# Side chain by side chain: a minibinder for 5-hydroxyisourate hydrolase

The target is 5-hydroxyisourate hydrolase from Actinomycetes, an enzyme of uric acid breakdown.

The target sequence, possibly one domain of the protein: MPHLTTHVLDAGSGRPAAGVGVTLRTAAGEVLATGETDADGRTGLGPDVLPRGDLELRFDTGAYHRASGTPTFHPYVVVAFSVTGTGHLHVPLLLSPFAYSTYRGS

The starting design, a 72-residue minibinder: SAARRQLAKNIAQAYLEVIEAVKRGEISEAEGKRRAKAIYKWLQETGAYPTYEELMEFMSEEDQRLFRRLMQ

Predicted structure:
Amino acid sequence: MPHLTTHVLDAGSGRPAAGVGVTLRTAAGEVLATGETDADGRTGLGPDVLPRGDLELRFDTGAYHRASGTPTFHPYVVVAFSVTGTGHLHVPLLLSPFAYSTYRGS
Amino acid sequence: SAARRQLAKNIAQAYLEVIEAVKRGEISEAEGKRRAKAIYKWLQETGAYPTYEELMEFMSEEDQRLFRRLMQ
């Protein structure tokens, strides 16, 4: 299983957001992985062990909304997060055209 | 916490959009169930675990009844 997973839910429809381009980068700009969400709105990214430090996960949400003709304020979404250990990380996204949320309970 | 409550509110709104679509006949009840289950699955993965009661706080009694049917 990839060390990092994501799950994108389209809150406007209540359906998984399929076909969202996702890019994992270091804070310095090095691309570690790219992917695209599947029919269930999911993808796993990156090496089995992520580098410690700050990473960014970029979601190409603008292209997603343009494909359906949906106006949006957000051309893309970037979620920055810190890697401090070796455990699996899940970086979810709840996506609307004019808002988004991410959350980590622990 | 305020963050968990805000997530619960956002998720309840996603459920309400499904509920309204079913009520208007825009989607079938079977499709409503599929969408509600996708929302639930997304929520479970966050580790936030807002309770059923926290979600219901943002719904009318009528919407709560349909929500319960969709989650069966």
């Amino acid at each position: 299983m990839p060390h990092l997973t994501t799950h994108v839910l389209d809150a406007g429809s209540g359906r998984p957001a399929a076909g969202v381009g996702v890019t994992l980068r270091t804070a310095a700009g090095e691309v570690l992985a790219t992917g695209e969400t599947d029919a269930d709105g999911r993808t796993g990214l990156g090496p089995d062990v992520l580098p410690r430090g700050d990473l960014e996960l970029r979601f190409d949400t603008g292209a997603y909304h343009r494909a359906s003709g949906t106006p949006t304020f957000h051309p893309y979404v970037v979620v920055a997060f810190s890697v401090t250990g070796t455990g699996h990380l899940h970086v979810p996204l709840l996506l609307s055209p004019f808002a988004y949320s991410t959350y980590r309970g622990s | 916490s305020a963050a968990r409550r805000q997530l619960a509110k956002n998720i309840a709104q996603a459920y309400l959009e499904v509920i309204e679509a079913v009520k208007r006949g825009e989607i079938s009840e079977a499709e409503g169930k599929r969408r509600a289950k996708a929302i639930y699955k997304w929520l479970q993965e966050t580790g936030a675990y807002p309770t059923y009661e926290e979600l219901m706080e943002f719904m009318s009694e009528e919407d709560q009844r349909l929500f319960r049917r969709l989650m069966q």

The site consists mostly of strands. Target residues L9, P92, L93 and L94 offer a largely nonpolar surface, with H7, H90 and Y103 nearby. The stretch from A11 to R15 presents backbone groups for hydrogen bonding, and the target's R15 and R42 add positive charge. The binder meets this site with its first two helices and a loop.

The structures and binding outcomes described here are all computed, with no experimental measurement behind them. Each step makes substitutions in the current lead, the best design so far, and is compared with it.

## Step 1: position 31

The first substitution is E to Y at position 31, in helix 2, where the glutamate forms a salt bridge with target R15. It is a predicted loss for binding. The variant has no reliable placement on the target, perhaps because neutral tyrosine cannot replace the charge pairing. The starting design remains the lead.

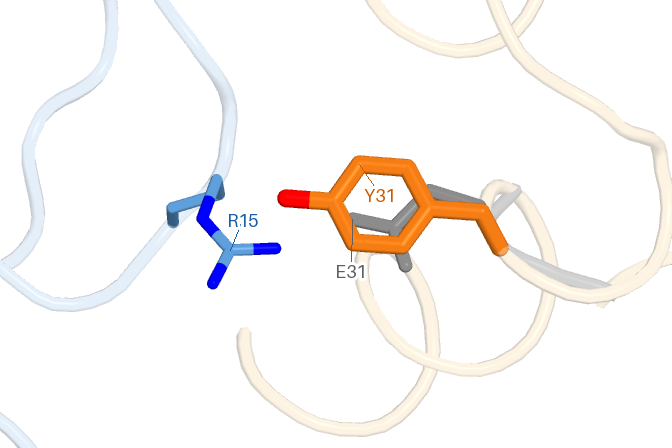
E to Y at position 31 is laid onto the earlier design's pose, with the old side chain gray, the new one orange and target R15 blue. These views use one predicted model apiece and draw its polar contacts as dashes; the text goes by what most predictions agree on, which may be fewer bonds.

## Step 2: positions 42 and 48

This step pairs W to L at position 42 with A to W at position 48. Binder W42, in helix 2, lies against target H7, L9, P92, L93 and L94 and hydrogen-bonds to the backbone of H7 and L93. Loop residue A48 rests on target Y103.

In this variant, the binder's predicted hold on the target is weaker, and the lead stands. No dependable complex emerges. Leucine may underfill the nonpolar surface, or tryptophan may crowd Y103.

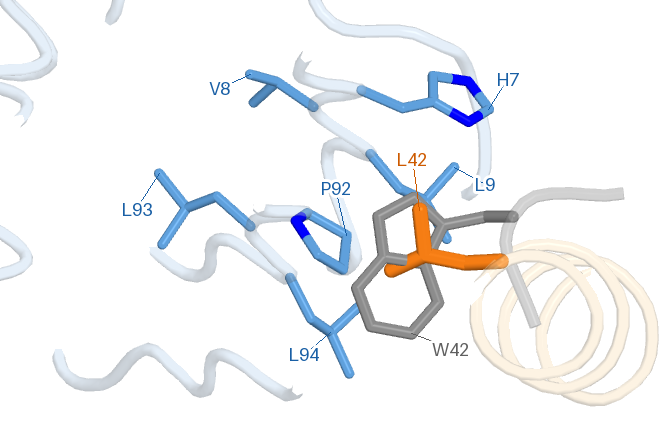
W to L at position 42 is shown with target H7, V8, L9, P92, L93 and L94.

## Step 3: position 51

T to S at position 51 removes a methyl group from a loop residue with no lasting target contact. Here is the computed call: binding is about flat. Serine makes no steady contact either, which probably explains the indifference. The lead keeps threonine.

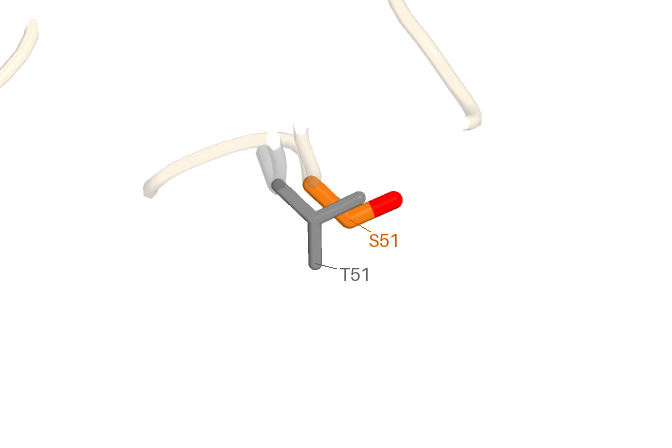
T to S at position 51 is shown, with no target residue near enough to draw.

## Step 4: position 42

W to I at position 42 replaces the large ring lying across target H7, L9 and P92 to L94. Our calculations indicate that this disfavors complex formation, so it is dropped. The binder's placement becomes uncertain. A compact, branched side chain probably cannot cover the surface that a flat ring does.

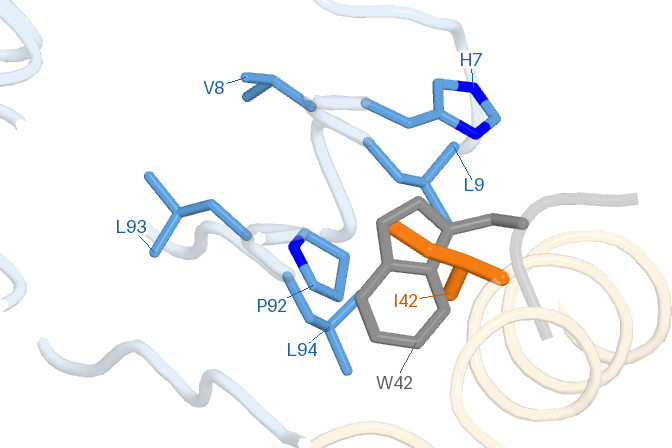
W to I at position 42 appears among target H7 to L9 and P92 to L94.

## Step 5: positions 14 and 39

Next come A to I at position 14, in helix 1, and I to Q at position 39, in helix 2. The alanine touches target A11, and the isoleucine touches target L9 and G14. In the model, the pair appears detrimental to binding and is set aside. With no trustworthy geometry, extra bulk at 14 and a polar amide against L9 are both plausible causes.

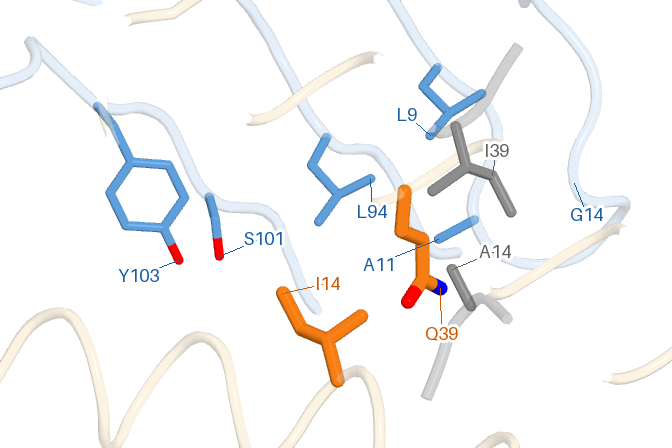
A to I at position 14 and I to Q at position 39 are drawn with target residues including L9, A11, G14 and L94.

## Step 6: positions 35 and 48

R to Y at position 35 accompanies A to F at position 48. Binder R35, in helix 2, hydrogen-bonds to the backbone of target S13 and lies against target R15 despite their like charges. A48 meets target Y103.

The variant is predicted to bind less tightly than the current lead, which stays. It finds no convincing arrangement, and a lost hydrogen bond cannot be told apart from crowding at 48.

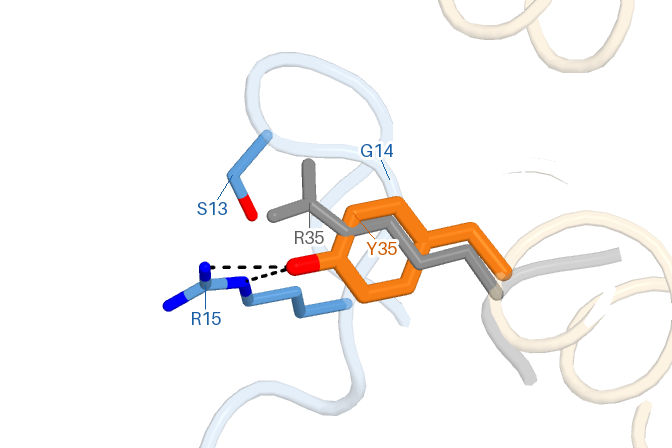
R to Y at position 35 is shown beside target S13, G14 and R15.

## Step 7: position 35

R to Q at position 35 puts a neutral side chain where arginine bonds to target S13 and sits near target R15. This is a computed loss for binding, and arginine stays. The complex is poorly defined. In this design, arginine's reach and hydrogen bonding may be worth more than relief from charge repulsion.

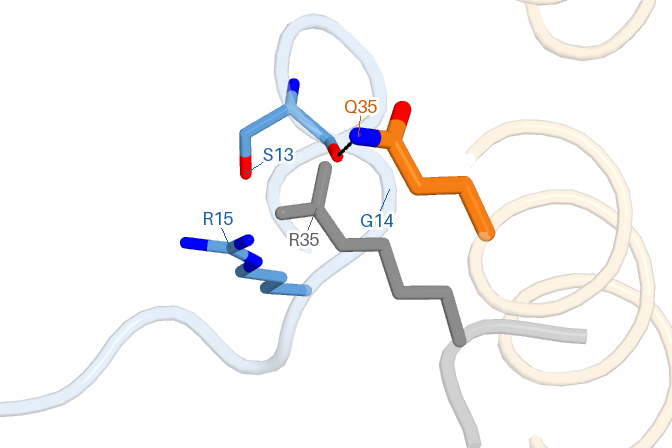
R to Q at position 35 is drawn with target S13, G14 and R15.

## Step 8: position 42

W to F at position 42 puts a smaller ring, unable to donate a conventional hydrogen bond, where tryptophan covers the nonpolar surface and bonds to the backbone of target H7 and L93. The binder's modelled hold on the target is far stronger, and this variant becomes the current lead.

F42 keeps all of tryptophan's packing partners and adds target V8, while the binder shifts. Binder E17 now hydrogen-bonds to target S96, and binder R34 to the backbone of target S13 and G14. Binder E31 loses its salt bridge, and R35 loses both its S13 bond and its closeness to R15.

Phenylalanine probably keeps the flat face that leucine and isoleucine lack while letting the helices settle better. Notice that one substitution can rearrange contacts well beyond its neighbors.

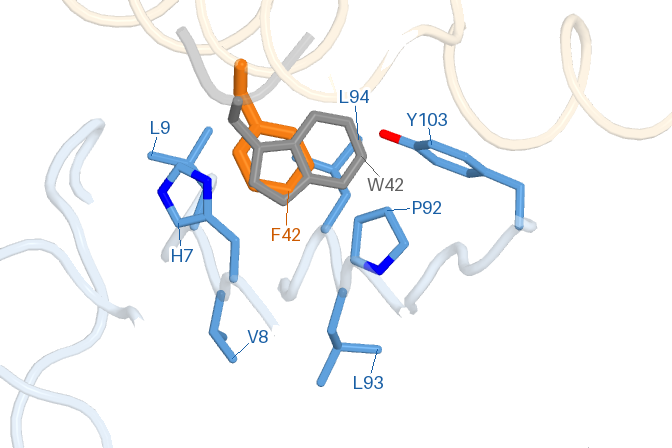
W to F at position 42 is shown with target H7 to L9, P92 to L94 and Y103.

## Step 9: positions 10 and 43

N to T at position 10, in helix 1, comes with L to M at position 43, in helix 2. The old residues only graze target S101 and Y103, respectively. The predicted call is that binding is down, and the lead is unchanged.

T10 sits more fully against S101 and M43 still grazes Y103, but contacts from binder R35 to target G14 and binder I39 to target A11 disappear. Those losses may outweigh the local gain.

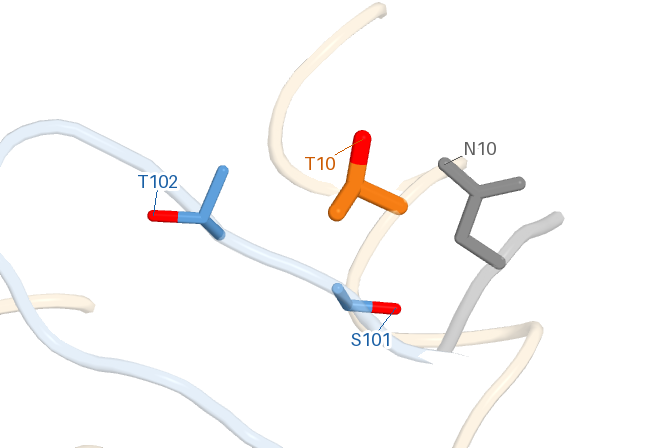
N to T at position 10 appears beside target S101 and T102.

## Step 10: positions 7 and 11

Helix 1 receives L to V at position 7 and I to Y at position 11. Binder L7 rests on target Y103, while I11 brushes target L94 and S101. Our calculations indicate that the pair strongly disfavors complex formation, and neither is kept.

V7 still meets Y103, Y11 presses on L94 and Y103, and binder E45 gains a hydrogen bond to target H7. However, binder I39 loses target A11, F42 loses target V8, and T46 loses its hydrogen bond to Y103. The bulky tyrosine may wedge helix 2 out of place, though its effect is not isolated.

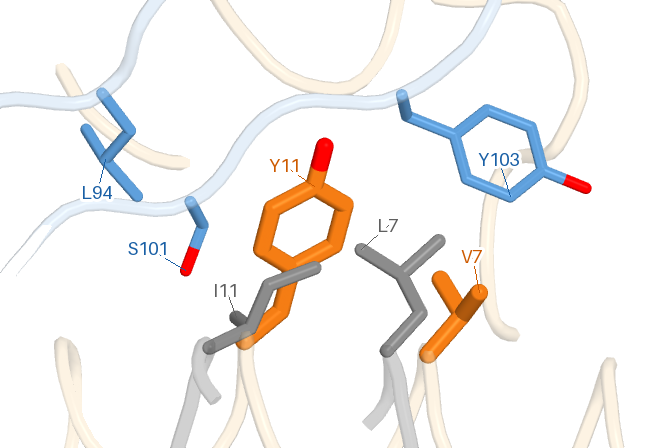
L to V at position 7 and I to Y at position 11 are drawn with target L94, S101 and Y103.

## Step 11: positions 15 and 43

Y to F at position 15 joins L to V at position 43. Binder Y15, in helix 1, has no stable target contact, and L43 skims target Y103. The pair appears beneficial to predicted binding and is carried into the current lead.

F15 stays off the target, and V43 lightly touches target L94 and Y103. Binder I39 gains packing against target L9 and L94, although E45 loses its salt bridge to target R42. Repacking within the binder may present I39 better, but neither substitution can take sole credit.

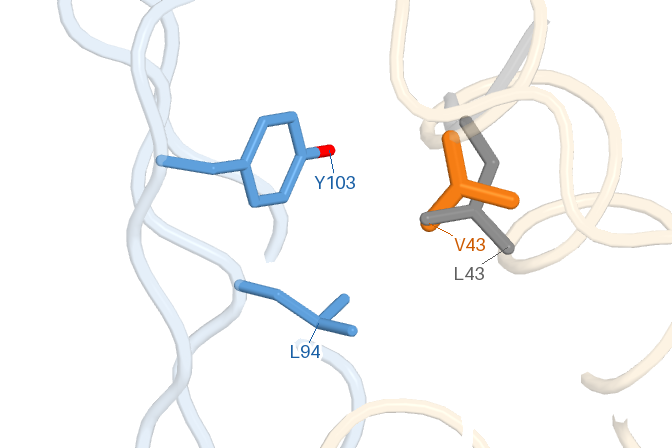
L to V at position 43 is shown near target L94 and Y103.

## Step 12: positions 34 and 45

Helix 2 takes R to V at position 34 and E to H at position 45. R34 bonds to the backbone of target S13 and G14, near R15, while E45 only brushes target R42 and S106. The variant is expected to bind far less tightly than the current lead and is discarded.

V34 has no steady contact, H45 grazes S106, and binder T46 gains packing on target H90. Losing arginine's backbone bonds is a likely cause, though histidine may contribute.

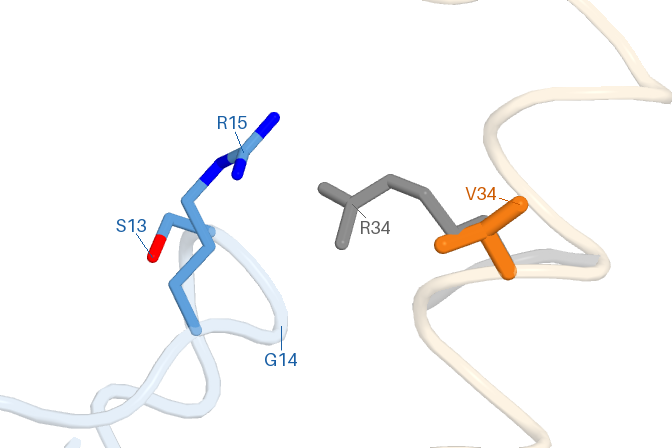
R to V at position 34 is drawn with target S13, G14 and R15.

## Step 13: positions 43 and 50

V to L at position 43 restores leucine where valine skims target L94 and Y103, and P to L at position 50 alters a loop residue with no steady contact. Together they are a predicted gain for binding, giving a new current lead.

L43 grazes Y103 and L50 stays off the target. Nearby, binder E45 regains its salt bridge to target R42, and T46 settles against target H7 and H90. Removing proline may let the end of helix 2 adjust, although the two substitutions are not tested separately.

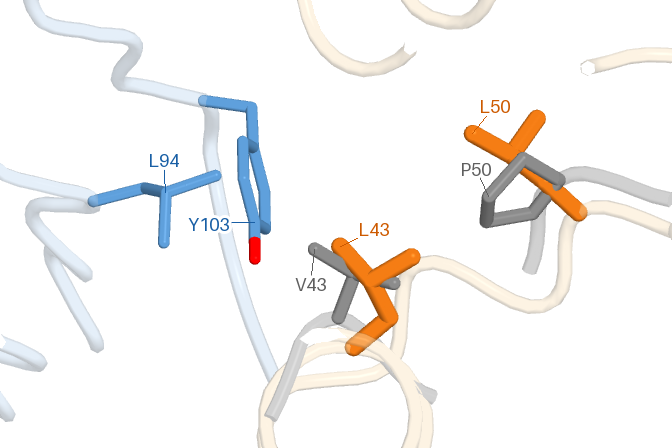
V to L at position 43 and P to L at position 50 appear with target L94 and Y103.

## Step 14: positions 31 and 34

E to A at position 31 is paired with R to H at position 34. Binder E31 now only brushes target S13, whereas R34 bonds to the backbone of S13 and G14. The variant's computed hold on the target is weaker, so the lead stands.

A31 loses contact, H34 packs against G14 and bonds only to its backbone, and binder R35 picks up target G12. Histidine is probably too short to replace arginine fully.

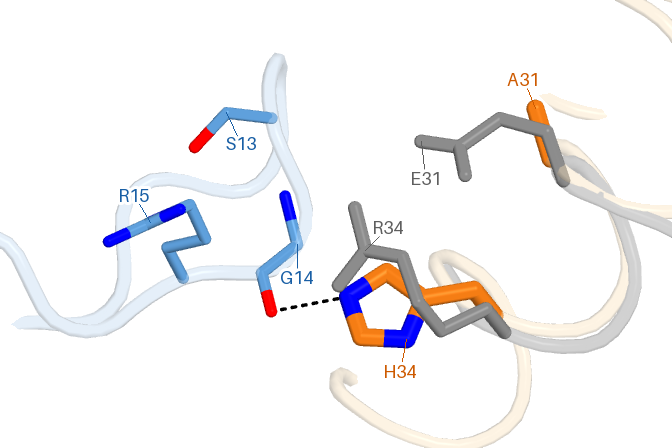
E to A at position 31 and R to H at position 34 are shown with target S13, G14 and R15.

## Step 15: positions 38 and 46

A to W at position 38 and T to Y at position 46 both fall in helix 2. A38 lies against target G14. T46 touches target H7, H90, P92 and Y103, hydrogen-bonds to Y103, and shares a backbone hydrogen bond with target S106.

Here the predicted call is that binding is sharply down, and both are dropped. No credible placement remains, suggesting that at least one of these close-fitting positions has no room for a large ring.

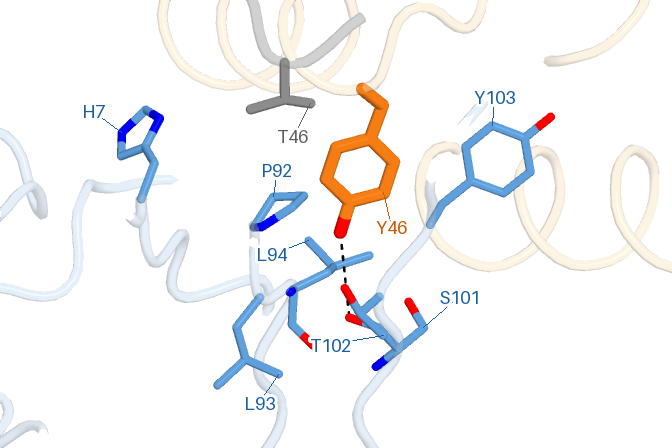
T to Y at position 46 is drawn with target residues including H7, P92 and Y103.

## Step 16: position 42

F to L at position 42 replaces the ring spanning target H7 to L9 and P92 to L94. Our calculations indicate that this strongly disfavors complex formation, so phenylalanine stays. The binder can no longer be placed reliably. As with isoleucine, being hydrophobic seems insufficient without a broad aromatic face.

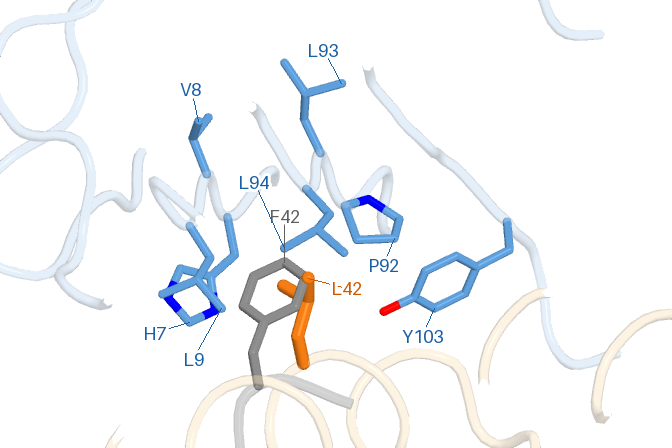
F to L at position 42 appears with target H7 to L9, P92 to L94 and Y103.

## Step 17: positions 17 and 42

E to N at position 17 shortens the helix 1 residue bonded to target S96, while F to L at position 42 again replaces the ring on the nonpolar surface. In the model, the pair appears highly detrimental to binding and is not kept. No clear complex forms. The leucine alone causes a large predicted loss, so this says little about asparagine.

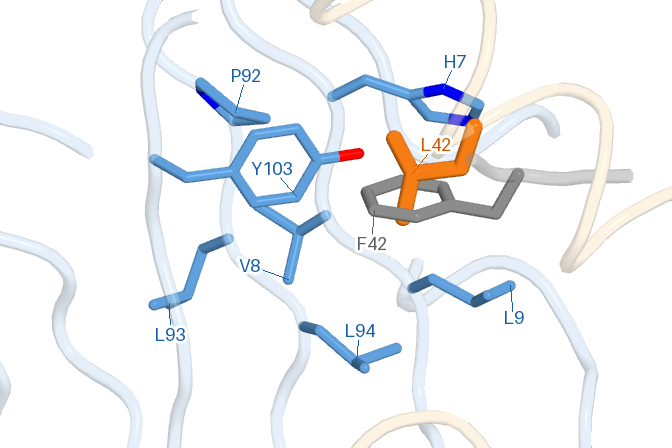
F to L at position 42 is shown amid target residues including H7, L9, L94 and Y103.

## Step 18: position 34

R to W at position 34 changes only the arginine bonded to the backbone of target S13 and G14. The variant is predicted to bind far less tightly than the current lead, which is retained.

W34 lies against target G14 and R15 but makes neither hydrogen bond. Binder L43 gains packing on target Y103, and R35 loses G14. Added packing seems a poor exchange for those backbone bonds.

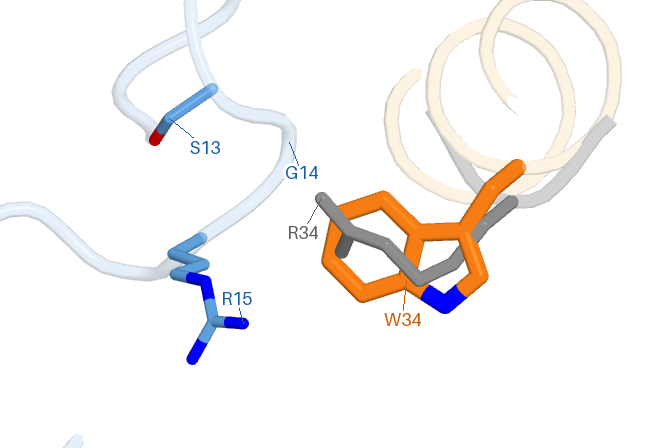
R to W at position 34 is drawn beside target S13, G14 and R15.

## Step 19: position 17

E to Q at position 17 removes the charge from the side chain bonded to target S96. The substitution is computed to be roughly binding-neutral, and the lead keeps glutamate. Q17 makes no lasting contact, so the S96 bond probably contributes little.

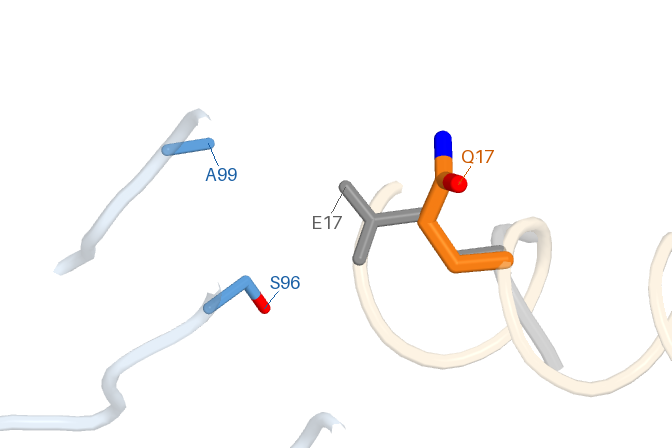
E to Q at position 17 is shown with target S96 and A99.

## What this target wants from a binder

The best design comes from step 13 and is predicted to bind far better than the start, with a confidently modelled interface. It carries Y to F at position 15, W to F at position 42 and P to L at position 50, with position 43 back to leucine.

Its sequence: SAARRQLAKNIAQAFLEVIEAVKRGEISEAEGKRRAKAIYKFLQETGAYLTYEELMEFMSEEDQRLFRRLMQ

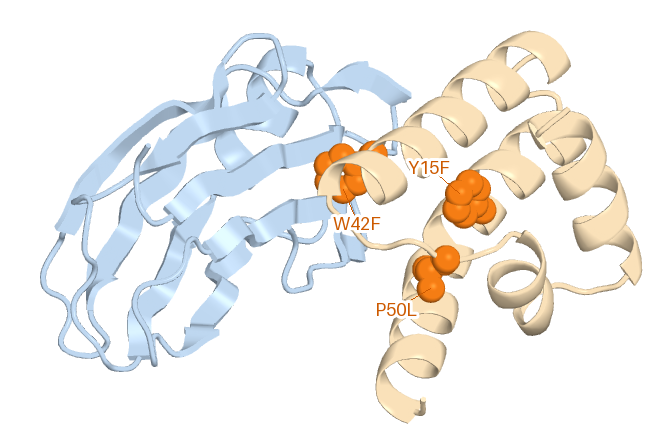
The final complex shows the target in pale blue and the binder in pale orange, with side chains that differ from the start as orange spheres.

The predictions favor an interface carried by helix 2. At its center, phenylalanine at binder position 42 covers target H7 to L9 and P92 to L94, doing better than tryptophan or either aliphatic residue tried. They also favor arginine at 34, a long hydrogen-bond donor that reaches the backbone of target S13 and G14 despite the nearby R15.

Around these, the favored design keeps nonpolar I39 against target L9, A11 and L94, small A38 against target G14, and compact, polar T46 among target H7, H90, P92 and Y103. Binder R35 bonds to the backbone of target G12, E45 pairs with target R42, and L7 and A48 rest on target Y103. Most of these positions are changed only in pairs, so their individual needs are less certain.

The predictions argue against losing the ring at 42 or replacing the arginines at 34 and 35 and, more tentatively, against a polar residue at 39 or added bulk at 11, 14, 38, 46 and 48. Conservative substitutions at 17 and 51 look tolerated, while positions off the interface, such as 15 and 50, may help by adjusting how helix 2 sits.